# Substitutions in a nanobody designed against thioredoxin

The target was thioredoxin from Callosobruchus maculatus.

Target sequence: MVTPVKGKEELESHLRSAGKKLVVVEFYASWCHTCQKMGQKFEEVKNEFPDVIFLKVDVDENVELSQEYEITNMPTYILFKRNEVVGSFTGNKVETLSKLITQKLLGQN

Starting nanobody sequence: QVQLQESGGGLVQAGGSLRLSCTVSGRTFDAFSMGWFRQAAGKGREFVAAMNSDDDTFYHTDSVKGRFTISKDSAKNTMYLQMNSLKPEDTAVYYCAHVLFDGDDPESVGVLNWGQGTQVTVSS

Co-folded model of the target and the binder:
Amino acid sequence: MVTPVKGKEELESHLRSAGKKLVVVEFYASWCHTCQKMGQKFEEVKNEFPDVIFLKVDVDENVELSQEYEITNMPTYILFKRNEVVGSFTGNKVETLSKLITQKLLGQN
Amino acid sequence: QVQLQESGGGLVQAGGSLRLSCTVSGRTFDAFSMGWFRQAAGKGREFVAAMNSDDDTFYHTDSVKGRFTISKDSAKNTMYLQMNSLKPEDTAVYYCAHVLFDGDDPESVGVLNWGQGTQVTVSS
């Protein structure tokens, strides 16, 4: 359901093809229990926002991306609009993520 | 890519002190969480201590916390592990690492990449 991304070039391709759509990228690891708990909820958020592009990045397979976006705690969600970071969220509360997505869709920062 | 280089290992007698250094290149150190792990002969790598990007520090056990101190010098892009009251069981290869945390749990620490390691040998 949520599209996995492997490597910087694939991420950049998704960002370019997104146009004006909001892109939400989850950084996660298989060893991360908080990420496991959030995984199903993240799929449900995807269904709530059909006009938003949702991607996921396994940090163990994407060291360079994880370093570029300065990931420190997982899961981390980075939001992009027009190829630029417009927000981020680290944590385990799906409601906070949904509120952030809503804010960025409405143009509120 | 971030490069990590340890130094400062060596031979020291029990009860002595040693300071390890880890120099970070490729990106600014302050943007990362960093840590120290160690590996004794025939054992797996064991978490020792970490420092997040907000300078909070985390130690594996109270015994390490009482003897070891993690610190940094942001101007030199260098992390340190000051090791005091060394014991023979501290003998290991010490690795610095770029670390990640599971949520806010400092006990659940993963590693994005490792340094080359520096040997610490504590004789009785």

Every structure and binding outcome described here was predicted by computation, and none was measured in an experiment.

## CDR3 beside the target's Cys32 and Met74

The first mutant carried Asp102Thr in the nanobody's CDR3 loop (numbering is sequential along each chain). Asp102 had rested against the target's Cys32 and hydrogen-bonded to the backbone of His33 and Thr34 and to the Thr34 side chain. For Asp102Thr, predicted binding was far lower, so the starting design remained the template, the best design so far and the basis of the next mutant. No reliable pose emerged. A carboxylate suits the exposed backbone NH groups at the start of a helix, and neutral threonine probably could not take over that role.

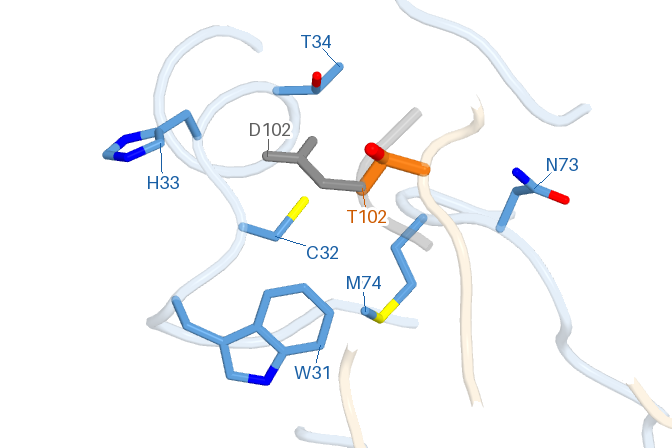
Asp102Thr overlaid on the template's pose, with the old side chain gray, the new one orange and target residues, including Cys32, His33 and Thr34, blue. Here and below, any dashes link polar atoms that lie close in one sampled model; some don't hold up in repeat predictions, and the text doesn't count them.

Gly103Asp and Ser108Val came together. Gly103 had formed a backbone hydrogen bond with the target's Met74, while Ser108 had only grazed Trp31. When modeled, the pair appeared to impair binding severely, and the template stood. The nanobody could not be placed with confidence. A charge beside Met74 may have been costly to bury, but the two effects could not be separated.

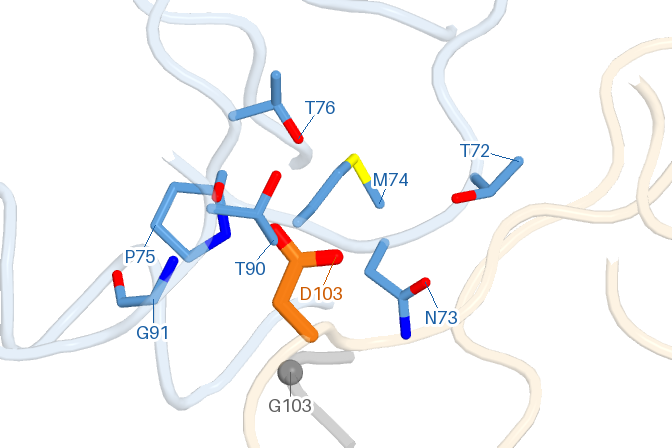
Gly103Asp overlaid on the template's pose near the target's Asn73, Met74, Pro75 and Gly91.

## CDR1 at the rim

Thr28Arg changed a CDR1 residue that had no consistent contact with the target. With Thr28Arg in place, predicted binding was stronger, and this mutant became the template. Arg28 made no consistent contact either, although the nanobody's Gln1 gained a hydrogen bond to the target's Glu64. Attraction to the target's acidic Glu64, Glu68 and Glu70 may have helped, but the contacts gave no direct explanation.

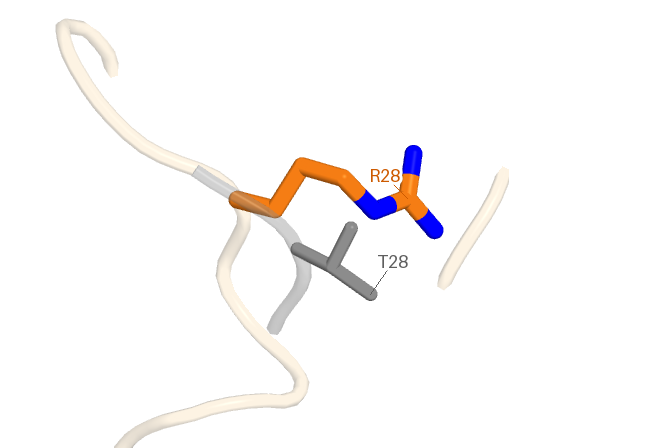
Thr28Arg, with no target residue near enough to be drawn.

## CDR3 between the target's Trp31 and Met74

The next mutant combined Leu100Tyr and Gly103Val. Leu100 had nestled among the target's Trp31, Val59, Ile71, Thr72 and Met74, and Gly103 had offered only its backbone bond to Met74. For this pair, predicted binding was higher, and both substitutions entered the template.

Tyr100 kept the leucine's neighbors except Ile71, reached Ala29, and hydrogen-bonded to Trp31 and Asp60. Val103 preserved the backbone bond and added side-chain contact with Thr34, Asn73, Met74 and Gly91. Elsewhere, the nanobody's Asp102 met the target's Trp31, its Asp104 touched and hydrogen-bonded to Thr34, and its Gln1 stopped leaning on Glu64. Tyrosine plausibly suited a hydrophobic patch with a polar edge, while valine filled space that glycine had left empty. Neither was tried alone, so neither could be given the credit.

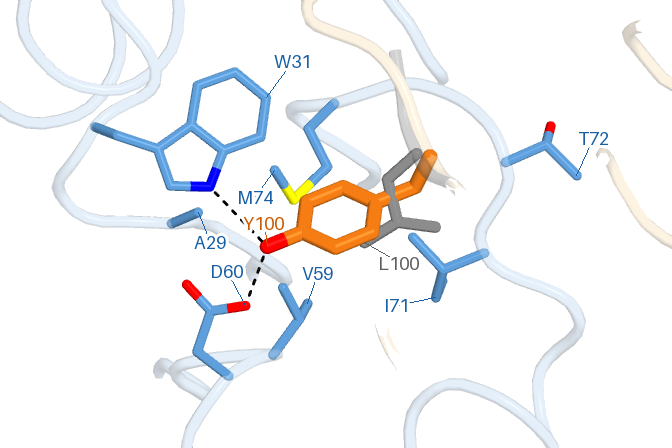
Leu100Tyr among the target's Ala29, Trp31, Val59, Asp60 and Met74.

Tyr100Arg was paired with Asn113Ala. Tyr100 had bridged the target's Trp31 and Asp60, and Asn113 had hydrogen-bonded to Gln67. In the model these substitutions appeared to impair binding, and neither was kept. Arg100 lay against Trp31 and Ile71 and hydrogen-bonded to the Ser66 side chain and the backbone of Ser66 and Ile71, while Ala113 found no lasting partner. The nanobody also lost the contact of Asp102 with Trp31, the bond from Asp104 to Thr34 and the contact of Leu112 with Ser66. Arginine's new bonds apparently did not repay the combined losses.

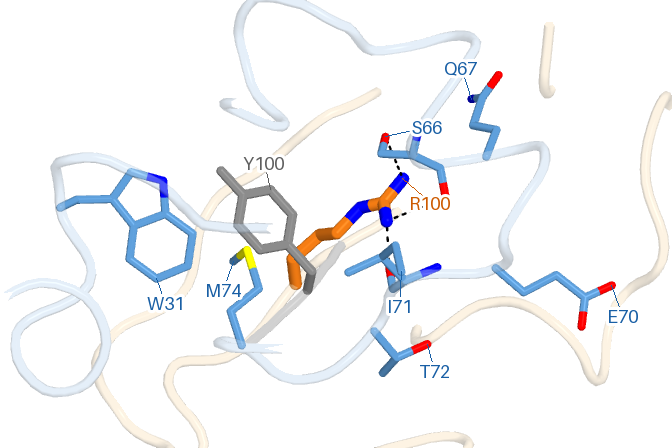
Tyr100Arg with the target's Trp31, Ser66 and Ile71.

Val109Ser replaced a residue that had only brushed the target's Trp31. With serine in place, predicted binding was far weaker than for the template, which was retained. There was no dependable pose, and so faint a contact did not explain the loss. Valine may have supported the fold of CDR3 itself.

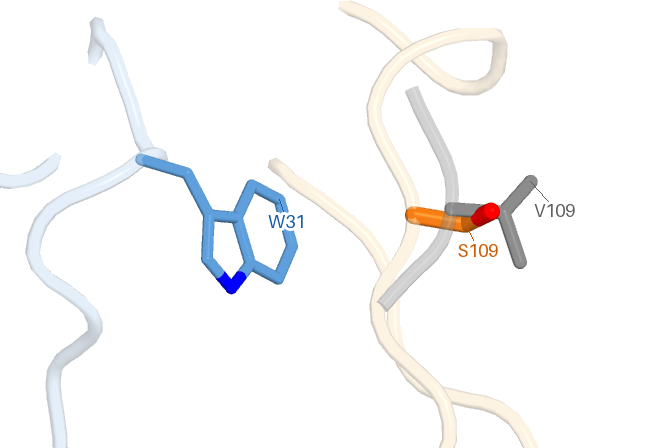
Val109Ser beside the target's Trp31.

Phe101Gln altered a residue whose backbone had hydrogen-bonded to the backbone of the target's Thr72 and Met74. For Phe101Gln, computed binding was far lower, and the mutant was set aside. Gln101 kept those bonds, but the nanobody's Tyr100 lost its contact with Ala29 and its hydrogen bond to Trp31, and its Arg27 parted from Gln67. The phenyl ring may therefore have mattered by holding neighboring residues in position.

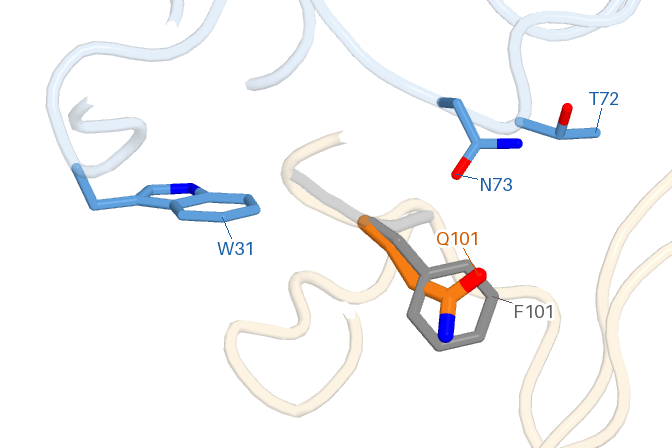
Phe101Gln with the target's Trp31, Thr72 and Asn73.

Asp102Tyr replaced the aspartate that now touched the target's Trp31, Cys32 and Thr34 while hydrogen-bonding to His33 and Thr34. The modeled substitution appeared to impair binding greatly, leaving the template unchanged. No trustworthy complex was obtained. Tyrosine can form hydrogen bonds, but its hydroxyl sits at the end of a bulky ring and probably could not stand in for a compact carboxylate.

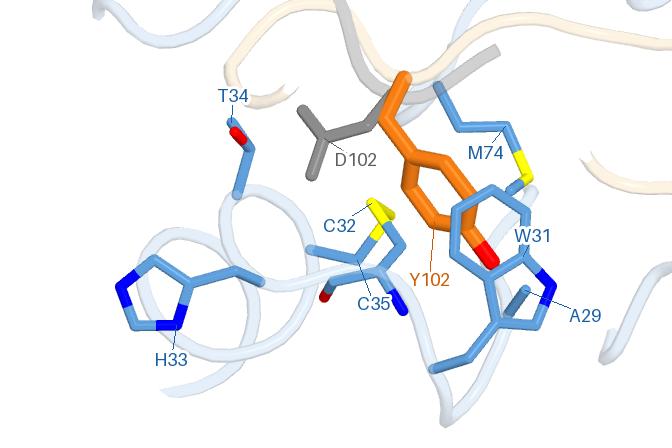
Asp102Tyr overlaid on the template's pose near the target's Trp31, Cys32, His33 and Thr34.

Phe101Gly came with Val109Ile. Phe101 had paired its backbone with the target's Thr72 and Met74, and Val109 had lightly touched Trp31. With both in place, expected binding was far weaker than for the template, and they were dropped. The pose was uncertain. Trading a ring for flexible glycine may have loosened the loop, though the isoleucine's share was unknown.

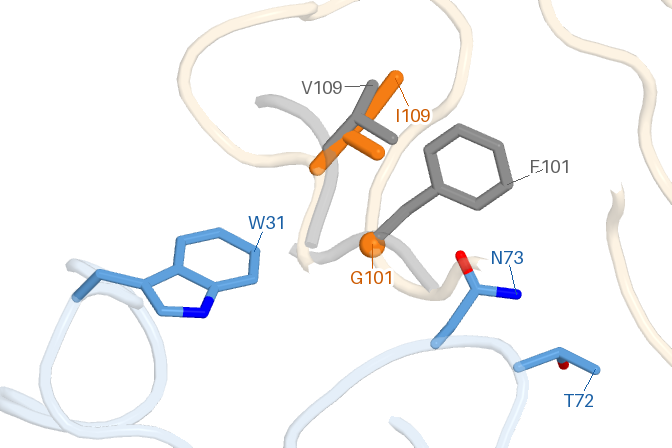
Phe101Gly and Val109Ile overlaid on the template's pose near the target's Trp31, Thr72 and Asn73.

Asp102Leu put a side chain of similar shape where aspartate had bonded to the target's His33 and Thr34. For Asp102Leu, predicted binding was far lower, and aspartate stayed. The model settled on no convincing arrangement. Leucine's side chain cannot hydrogen-bond, so this result, with those for threonine and tyrosine, suggested that the site needed the carboxylate's chemistry as well as its size.

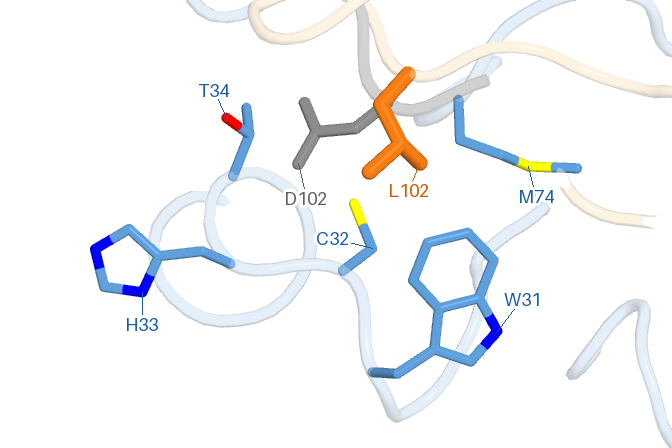
Asp102Leu with the target's Trp31, Cys32, His33 and Thr34.

Another mutant joined Phe101Thr to Val103Ser. Both old residues had bonded to the backbone of the target's Met74, with Phe101 also pairing with Thr72 and Val103 touching Thr34, Asn73 and Gly91. Modeled together, the substitutions appeared to impair binding sharply, and the template held. No new contacts could be assigned reliably. Small polar side chains may have removed hydrophobic support at either position or at both.

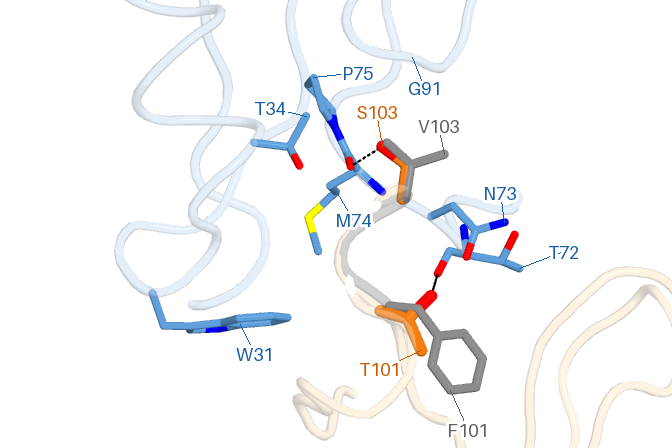
Phe101Thr and Val103Ser with the target's Thr34, Thr72, Asn73, Met74 and Gly91.

Gly110Thr added a side chain where glycine had just skimmed the target's Trp31. With threonine in place, predicted binding was far weaker than for the template, so glycine remained. The binding pose was unresolved. Glycine fits tight spaces and allows backbone angles that are difficult for a branched residue, and either property might have mattered here.

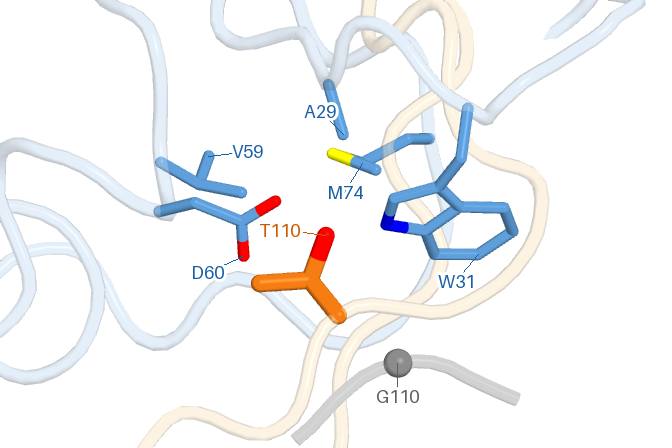
Gly110Thr overlaid on the template's pose near the target's Trp31, Val59 and Asp60.

Phe101Ser returned to the residue whose main chain ran along the target's Thr72 and Met74. For Phe101Ser, computed binding was far lower, and the template was kept. Ser101 preserved the backbone bonds and even added a hydrogen bond to Asn73. However, the nanobody's Tyr100 again lost its Ala29 contact and Trp31 bond, and its Asp102 drew away from Trp31. As with glutamine, removing the ring seemed to unsettle its neighbors.

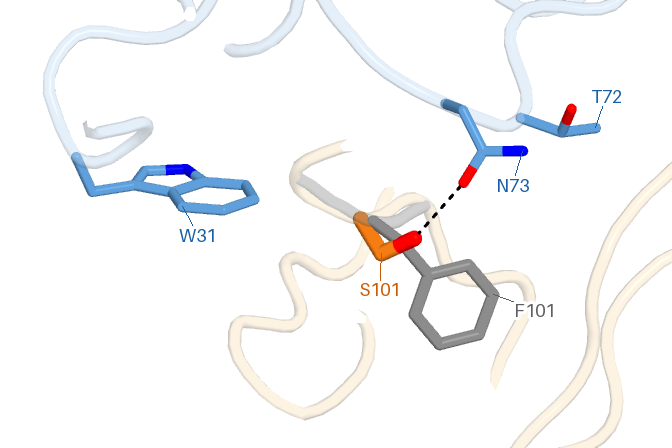
Phe101Ser with the target's Trp31, Thr72 and Asn73.

## CDR1 beside the target's Gln67

Phe32His changed a CDR1 ring that made only glancing contact with the target's Gln67 and Thr72 in the template. When modeled, it appeared to enhance binding, and this mutant became the template. His32 settled against Gln67 and Glu70. Its smaller, polar ring probably suited these polar side chains better than phenylalanine had, although no hydrogen bond to them was seen.

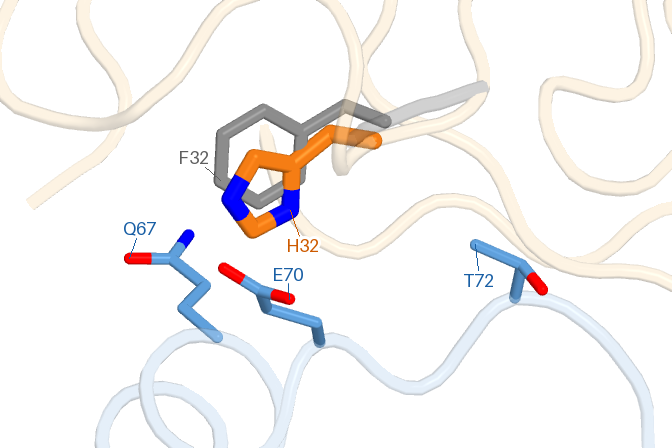
Phe32His with the target's Gln67, Glu70 and Thr72.

## The CDR3 backbone and flank

Phe101Pro altered the main chain that had hydrogen-bonded to the target's Thr72 and Met74. With proline in place, predicted binding was far weaker than for the template, and it was not adopted. No credible pose was found. Proline lacks a backbone NH and restricts the chain's angles, so it probably disrupted the pairing as well as removing the aromatic ring.

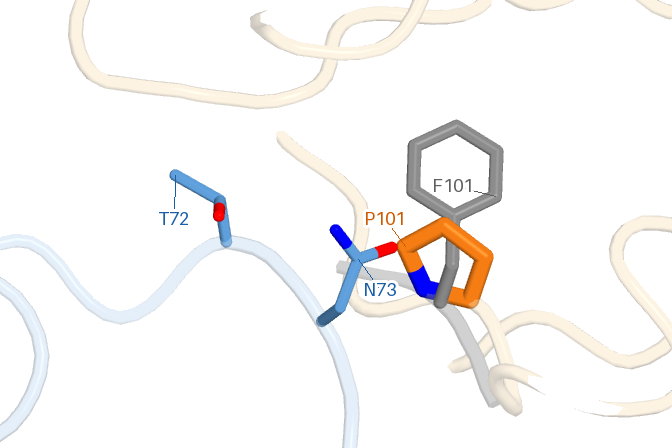
Phe101Pro beside the target's Thr72 and Asn73.

Ser108Glu replaced a serine that by now rested against the target's Trp31. For Ser108Glu, predicted binding was lower, and serine stayed. Glu108 still touched Trp31, so the contacts did not account for the decline. A longer, charged side chain may have been less comfortable beside the indole ring.

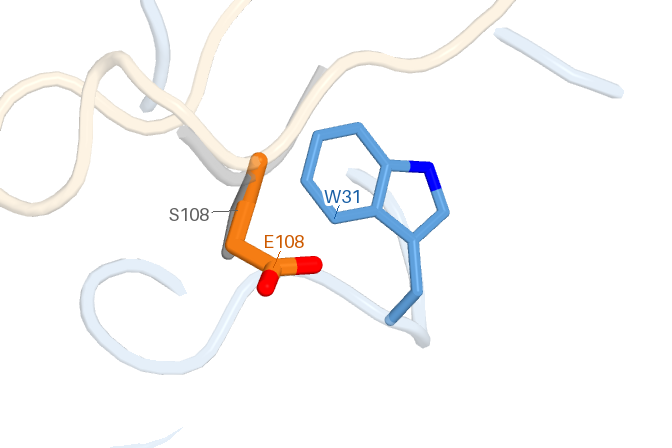
Ser108Glu beside the target's Trp31.

Val103Pro replaced the valine that had fitted among the target's Thr34, Asn73, Met74 and Gly91 and bonded to the Met74 backbone. In the model it appeared to impair binding severely, and the template stood. The complex could not be predicted with confidence. Although similar to valine in size, proline has no NH to donate, which likely cost the bond to Met74.

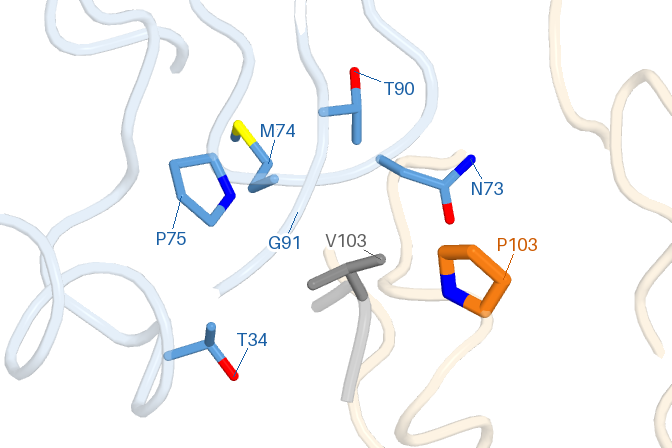
Val103Pro overlaid on the template's pose near the target's Thr34, Asn73, Met74 and Gly91.

## The whole interface

The best design carried Thr28Arg, Phe32His, Leu100Tyr and Gly103Val. It was predicted to bind far better than the starting nanobody, with moderate confidence in the modeled interface.

Final nanobody sequence: QVQLQESGGGLVQAGGSLRLSCTVSGRRFDAHSMGWFRQAAGKGREFVAAMNSDDDTFYHTDSVKGRFTISKDSAKNTMYLQMNSLKPEDTAVYYCAHVYFDVDDPESVGVLNWGQGTQVTVSS

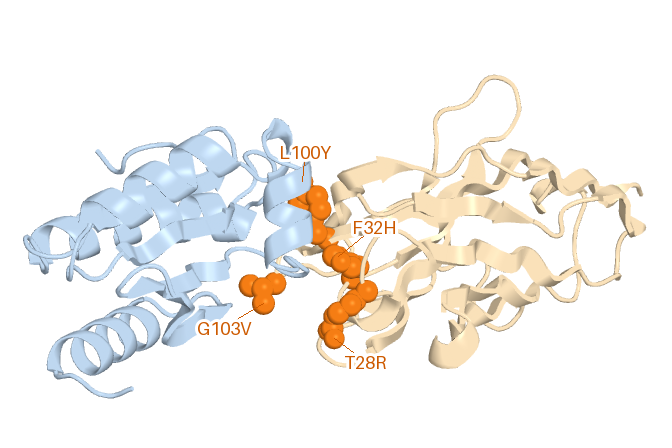
The final complex, with the target pale blue, the nanobody pale orange and the side chains that differ from the start as orange spheres.

The predictions favored an interface carried by nanobody positions 100 to 103, with their backbone paired to the target's Thr72 and Met74. They preferred tyrosine at 100, covering hydrophobic surface while bonding to Trp31 and Asp60, together with a small hydrophobic valine at 103. They also favored phenylalanine at 101, apparently to organize the loop, and aspartate at 102 against His33 and Thr34. The nanobody's Asp104 extended this region to the target's Asn92, and its Leu112 covered Val59, Val63 and Ser66.

At the rim, the predictions favored polar or basic side chains in CDR1. His32 lay against the target's Gln67 and Glu70, and in the final model Arg28 formed a salt bridge with Glu70. Beyond CDR1, the nanobody's His98 hydrogen-bonded to Gln67, and its Asn52 and Asp54 to Asn73.

The predictions argued against losing the ring at 101 or the carboxylate at 102, and against proline at 101 or 103. They also favored keeping the nanobody's Ser108, Val109 and Gly110, where even residues with little target contact were sensitive to substitution.